Engineer: The target is the small subunit of nitrite reductase [NAD(P)H] from Gammaproteobacteria. Its site spans strands, loops and a short helical stretch, mixing hydrophobic side chains with lysine and arginine. The binder is a nanobody.

Target sequence: MTTTTNKAWRTICKATELVKDSGISALIANSAGEDEQIAIFHIPNSEEKIYAVGNYDPIGQANVLYRGLVGCIDDEPVVSSPLYKQHYSLKTGRCLQEDQTIAVYDIRIENEQVQLFY

Starting nanobody: QVQLQESGGGLVQAGGSLRLSCTTSGFTVSSSLNSWFRQAPGEEREFVGAIVVEIGITDYADSVKGRFTISRDNAKNTFYLQMNSLKTEDTAVYYCAAIDLEEPDFGEEREYWGQGTQVTVSS

Co-folded model of the target and the binder:
């Protein structure tokens, strides 16, 4: 059986690997030892500047959210799925059009490193 | 082996037009997410636009909306970026990219990139 790992801030990549106003994908292992794909968005002109959500689009059933179009709706930073144009809040993970939610992760840039809490 | 190859770059005067092509081999473009990116010297790579083949939806960055159009020709396994009303700030290396949506696999990334083609817009 998989052992439970303690959550910690873990380095994903260097900040120079981010893509402006778009996303990158990363693979992490969750506490159950299963792989999860996350999408990390760098939006320099936003309040939080960097966001992390699940990469799987539950409506489109594909790992594509990192290629969605970022924007702002009613002061809420969102990513729009490239498949069906659903808007997911980058802060909360809630879909604005339907009763669906994606995971949201704590993320930061520390000493030129992108770090995810998981 | 999957390959993407951009073509159609070159020198063009501001206000002019240029069409870039991205020819794919090694997978079926009819079920793919196809994207264009660009990178100017000293800058981050930035999103230009994308097309989702099965539903025909396109997205564009604000800086190119109304001037650039993405289309595809499934019979030729090729997708295009039509660039109109070009500006000097459009000068960059343009890259095509594709994700094969027919092989969704948790934990596996299947994004493919071309080598890039230079577009230079002179004033």
């Amino acid at each position: 059986m998989t052992t439970t790992t303690n959550k910690a801030w873990r380095t994903i990549c260097k900040a120079t690997e981010l893509v402006k106003d778009s996303g990158i994908s990363a693979l992490i292992a969750n506490s159950a030892g299963e792989d999860e794909q996350i999408a990390i968005f760098h939006i320099p002109n936003s309040e939080e500047k960097i966001y992390a959500v699940g990469n799987y689009d539950p409506i489109g059933q594909a790992n594509v959210l990192y290629r969605g179009l970022v924007g702002c709706i009613d002061d809420e930073p969102v990513v729009s799925s490239p498949l069906y144009k659903q808007h997911y809040s980058l802060k909360t993970g809630r879909c604005l059009q339907e009763d669906q939610t994606i995971a949201v992760y704590d993320i930061r840039i520390e000493n030129e490193q992108v770090q995810l809490f998981y | 082996q999957v390959q993407l190859q951009e073509s159609g770059g070159g020198l063009v005067q501001a206000g002019g037009s240029l069409r870039l092509s991205c020819t794919t081999s090694g997978f079926t473009v009819s079920s793919s997410l196809n994207s264009w990116f660009r990178q100017a010297p000293g800058e981050e790579r930035e999103f230009v636009g994308a097309i989702v083949v099965e539903i025909g939806i396109t997205d564009y960055a604000d800086s190119v909306k109304g001037r650039f159009t993405i289309s595809r020709d499934n019979a030729k396994n090729t997708f295009y970026l039509q660039m109109n009303s070009l500006k000097t700030e459009d000068t960059a290396v343009y890259y095509c990219a594709a994700i094969d949506l027919e092989e969704p696999d948790f934990g596996e990334e299947r994004e493919y990139w071309g080598q890039g083609t230079q577009v230079t817009v002179s004033s």

How do they meet?

Analyst: All structures and outcomes here are computed predictions, not laboratory measurements. Numbering is sequential along each chain, with no antibody scheme.

The binder's L33 in CDR1 rests on target R67 and P82. In CDR2, V52 touches target P82 and L83, I57 meets target K85, and D59 lies against target L69 and forms a salt bridge with that lysine. In CDR3, I99 and E111 contact target Y66, and E111 pairs with target R67. Framework residues F37, E44 and F47 meet target R67, K20 and L69, respectively.

Engineer: The first round changes G to I at position 107. What happens?

Analyst: Computed binding goes up. The CDR3 glycine has no lasting contact, whereas isoleucine lies against target N63 and Y66, and binder F106 gains contact with target L27. The added nonpolar surface plausibly helps in this pose. I107 is carried forward.

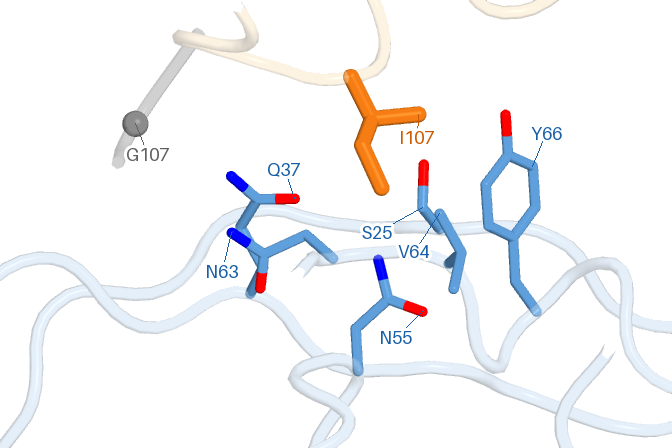
G to I at position 107 near target N63 and Y66, with the old side chain gray, the new one orange and target residues blue. Each close-up shows one of several predicted models, with close polar atoms joined by dashes; the text follows the consensus of the predictions, so the two can differ.

Engineer: What about L to W at position 33, V to W at 53, F to P at 106 and I to G at 107?

Analyst: That comes out far behind the best design so far in the prediction. No reliable pose emerges, so the new contacts are unknown. Tryptophan may crowd the spot where binder L33 meets target R67 and P82, while the CDR3 mutations remove side chains touching target L27, N63 and Y66.

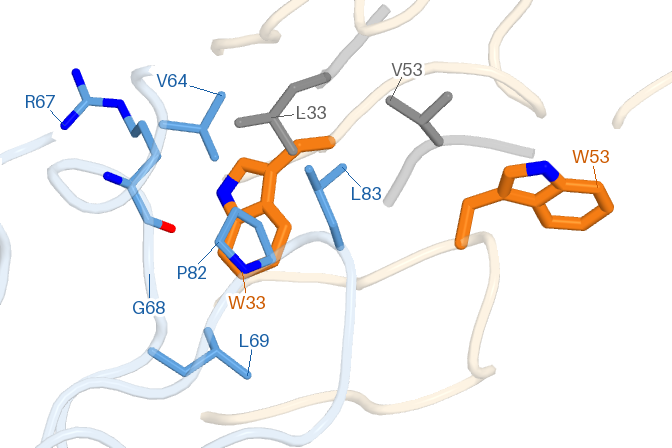
L to W at position 33 and V to W at 53, near target R67, P82 and L83.

Engineer: Next is V to L at position 53, I to E at 57, L to W at 101 and E to Y at 111.

Analyst: Predicted affinity is much lower, and the binder's placement is uncertain. Tyrosine cannot reproduce the salt bridge from binder E111 to target R67. That is one possible cost, though the other mutations may share the blame.

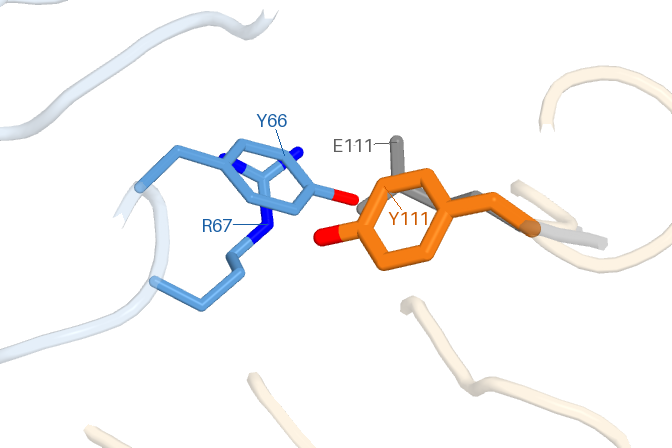
E to Y at position 111, overlaid on the earlier pose beside target Y66 and R67.

Engineer: And L to Y at position 33 with F to P at 106?

Analyst: The pair is predicted to impair binding. There is no dependable pose, but tyrosine adds bulk where leucine meets target R67 and P82, and proline restricts CDR3 while removing the ring that touches target L27. Either could matter.

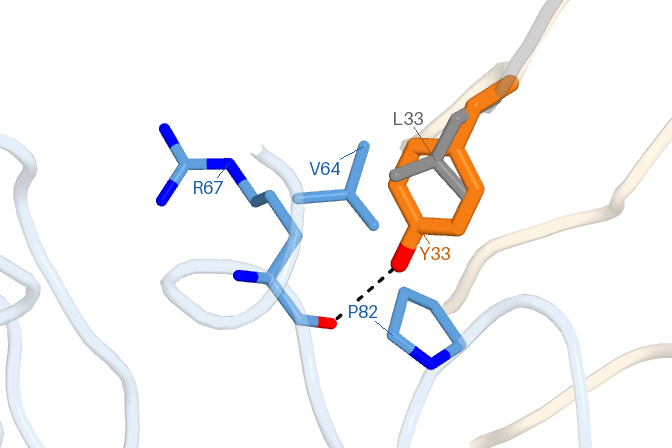
L to Y at position 33, near target V64, R67 and P82.

Engineer: How about S to D at position 31, E to K at 54, F to P at 106 and I to P at 107?

Analyst: Computed binding goes down sharply, leaving no trustworthy pose. Binder S31 and E54 have no stable contacts to lose, but F106 and I107 touch target L27, N63 and Y66. Consecutive prolines may bend CDR3 away from that surface.

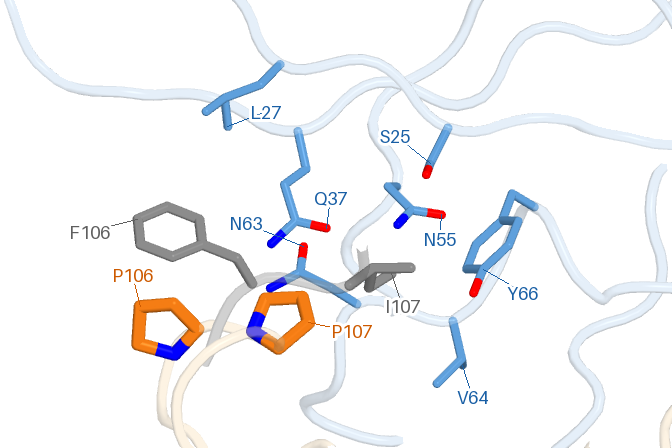
F to P at position 106 and I to P at 107, near target L27, N63 and Y66.

Engineer: Take I to T at position 99 and E to Y at 111.

Analyst: Together they are predicted to be very damaging. Both original residues lean on target Y66, and the glutamate also hydrogen-bonds to it and pairs with target R67. The new arrangement is unresolved, but losing nonpolar surface and a complementary charge could explain the drop.

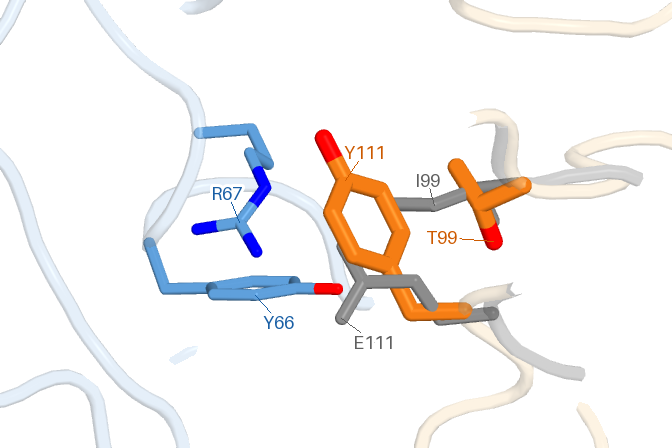
I to T at position 99 and E to Y at 111, overlaid on the earlier pose by target Y66 and R67.

Engineer: What of D to H at position 105, I to T at 107, E to L at 108 and E to D at 111?

Analyst: This round falls far behind in the prediction, without a clear pose. Aspartate keeps the charge of binder E111 but is shorter, so it may not reach target Y66 and R67. The accompanying CDR3 mutations prevent a firm conclusion.

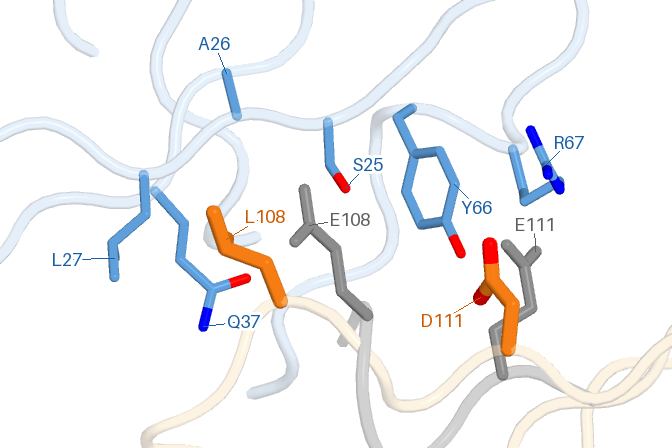
E to D at position 111 and E to L at 108, overlaid on the earlier pose near target L27, Y66 and R67.

Engineer: And V to I at position 52 alone?

Analyst: Predicted affinity is lower. Both side chains rest on target P82, so the contacts don't explain the loss. The best design so far still carries only I107.

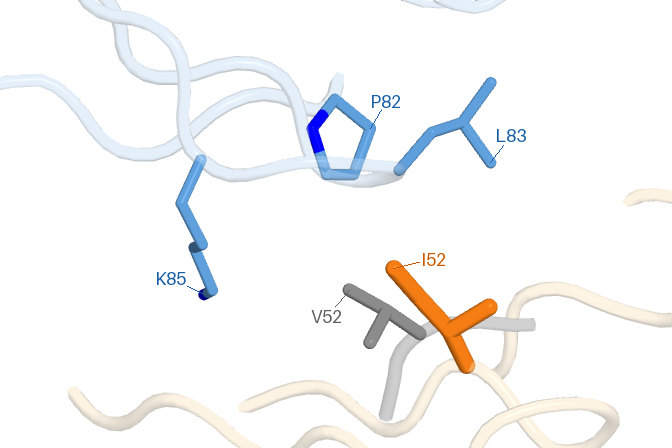
V to I at position 52, near target P82, L83 and K85.

Engineer: Now V to D at position 52 with I to L at 107.

Analyst: These are predicted to impair binding severely, and the complex cannot be placed reliably. A carboxylate probably suits the nonpolar ring of target P82 poorly, although leucine's different branching could also disturb the fit at target N63 and Y66.

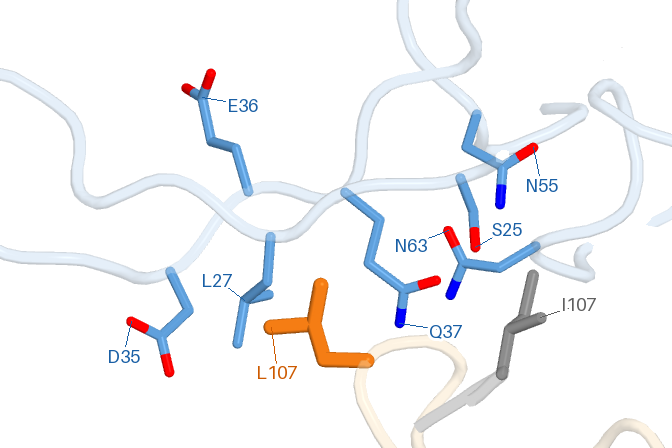
I to L at position 107, overlaid on the earlier pose near target L27, Q37 and N63.

Engineer: What does V to I at position 52 do with I to L at 99?

Analyst: It comes out ahead in the prediction. Binder residue 52 stays on target P82, while L99 touches target R67 as well as Y66. Since I52 alone loses ground, the gain points to L99, whose branching may fit better along the arginine's hydrocarbon stem. Both mutations are kept.

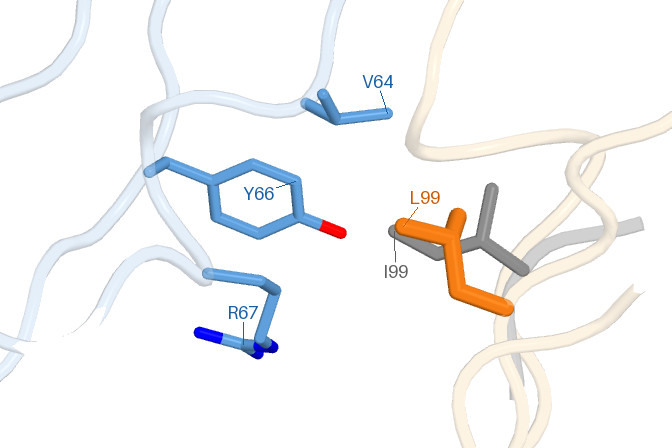
I to L at position 99, near target V64, Y66 and R67.

Engineer: Then I to M at position 57?

Analyst: It is predicted to be tolerated, with binding about unchanged. Methionine lies against target K85 as isoleucine does. Binder F47 gains a backbone hydrogen bond with target K20, without evident net benefit, and I57 stays.

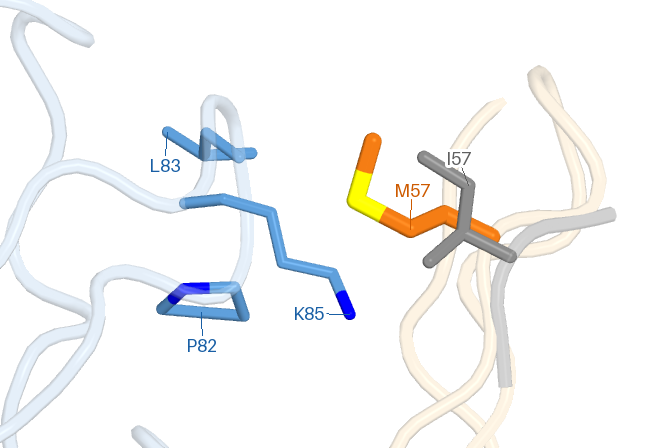
I to M at position 57, near target P82, L83 and K85.

Engineer: Consider D to W at position 59 and L to T at 99.

Analyst: Computed binding drops steeply, with no credible pose. Tryptophan gives up the salt bridge to target K85 and adds bulk beside target L69. Threonine offers less nonpolar surface to target Y66 and R67. Their effects can't be separated.

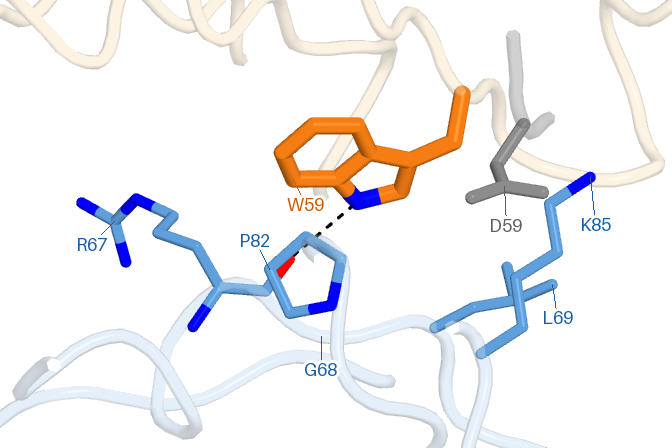
D to W at position 59, near target L69 and K85.

Engineer: What about L to M at position 101?

Analyst: That mutation alone is predicted to be highly damaging. The CDR3 leucine sits against target L83, while the methionine variant has no convincing pose. A branched side chain may suit this spot better than a long, flexible one.

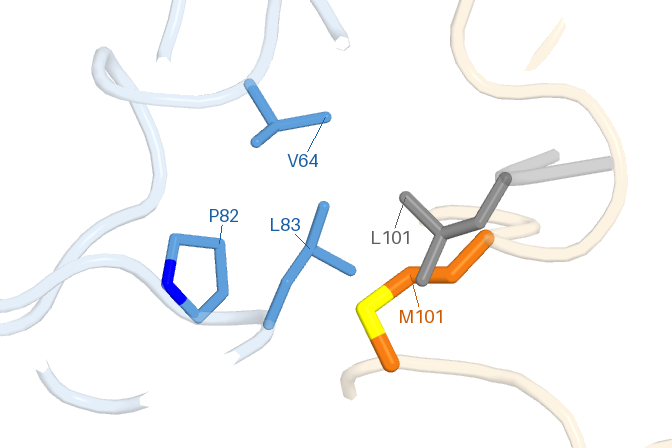
L to M at position 101, near target V64, P82 and L83.

Engineer: Next come D to K at position 59, L to V at 101, F to H at 106 and I to G at 107.

Analyst: Predicted affinity is much higher, and the pose shifts. Binder residue 59 stays on target L69 but trades its salt bridge with target K85 for a hydrogen bond to the backbone of target V70, which lysine's long, amine-tipped chain can supply. Binder V101 still meets target L83.

Binder H106 and G107 make no lasting contacts, and L33 leaves target R67. Meanwhile the framework gains ground: R45 touches target V19, E46 forms a salt bridge with target K20, and F47 bonds to that lysine backbone to backbone. These gains may outweigh the losses, though no single mutation can take the credit. All four enter the best design so far.

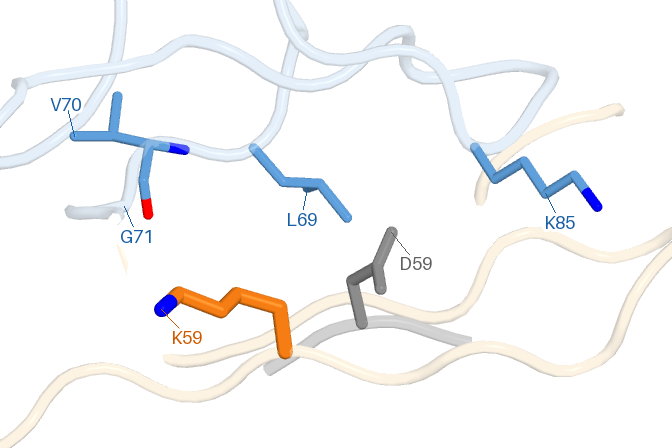
D to K at position 59, near target L69, V70 and K85.

Engineer: From there, what of L to Y at position 33, I to L at 52, K to D at 59 and V to L at 101?

Analyst: The prediction puts it far behind. Binder Y33 gains a hydrogen bond to the backbone of target R67, D59 exchanges the target V70 bond for the K85 salt bridge, and L101 stays on target L83. But binder residue 52 loses target L69 and P82, keeping only L83. Binder I55, E109 and E111 also lose their packing against target Y84, V64 and R67, respectively. The new polar bonds apparently don't offset the looser fit.

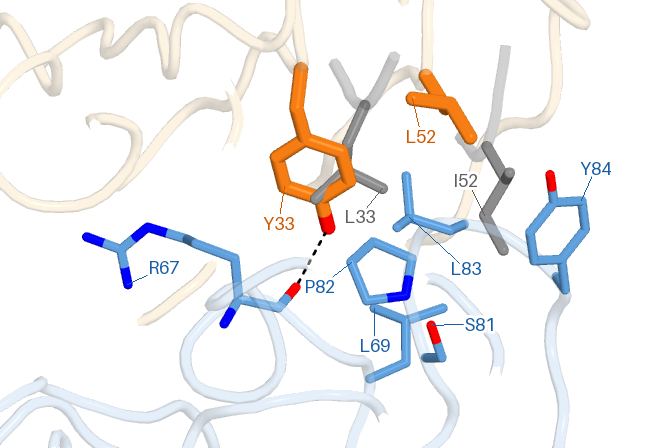
I to L at position 52 and L to Y at 33, near target R67, L69, P82 and L83.

Engineer: And S to L at position 32 with I to E at 57?

Analyst: Computed binding goes down. Binder L32 settles against target L83, which serine only grazes, but E57 merely brushes target K85, like isoleucine, and forms no salt bridge. Binder F47, I52 and I55 lose contact with target D21, L69 and Y84, respectively, which may explain the decline.

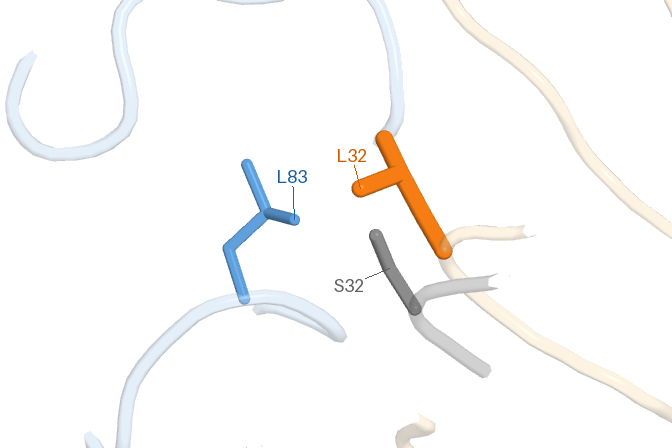
S to L at position 32, beside target L83.

Engineer: How about L to Y at position 33, K to D at 59, V to L at 101 and E to Q at 109?

Analyst: Predicted affinity is far lower. Binder Y33 adds contact with target R67, including a backbone hydrogen bond, and with L69. Binder Q109 reaches target A62 as well as V64, and L101 keeps target L83. However, binder D59 loses the target V70 bond without recovering a salt bridge. In the framework, E44 no longer nestles against target H42, R45 leaves target V19, and F47 swaps target L69 for S22. Local gains seem to come at the expense of the wider fit.

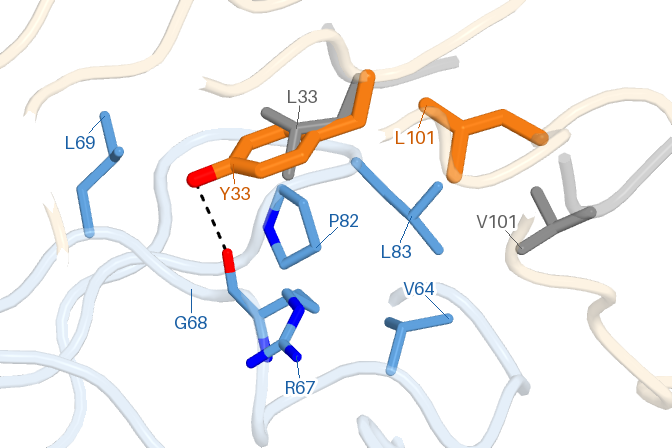
L to Y at position 33 and V to L at 101, near target R67, L69, P82 and L83.

Engineer: Which design is best overall?

Analyst: The one from the round that introduces K59. It comes out far ahead of the start in the prediction, with a confidently modelled interface. It carries V to I at position 52, D to K at 59, I to L at 99, L to V at 101 and F to H at 106, with glycine restored at 107.

Final nanobody: QVQLQESGGGLVQAGGSLRLSCTTSGFTVSSSLNSWFRQAPGEEREFVGAIIVEIGITKYADSVKGRFTISRDNAKNTFYLQMNSLKTEDTAVYYCAALDVEEPDHGEEREYWGQGTQVTVSS

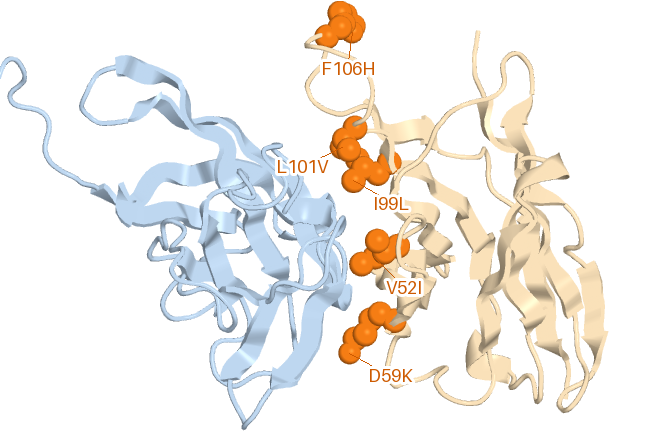
The final complex, with the target pale blue, the binder pale orange and side chains that differ from the start as orange spheres.

Engineer: So what does this target want from a binder?

Analyst: The predictions favor branched hydrophobic side chains: binder L33 on target P82, I52 across target L69, P82 and L83, L99 on target V64 and R67, and V101 on target L83. Around them, they favor glutamate at binder position 111 for target Y66 and R67 and, in the final pose, lysine at 59 for the backbone of target V70. Framework residues 44 to 47 hold the stretch around target K20 through backbone hydrogen bonds and complementary charge.

They disfavor methionine at binder position 101. Aromatics at 33, aspartate at 52, threonine at 99, proline at 106 and replacements for E111 also look worth avoiding, though each appears only alongside other mutations. An added contact is favored only if the interface as a whole benefits.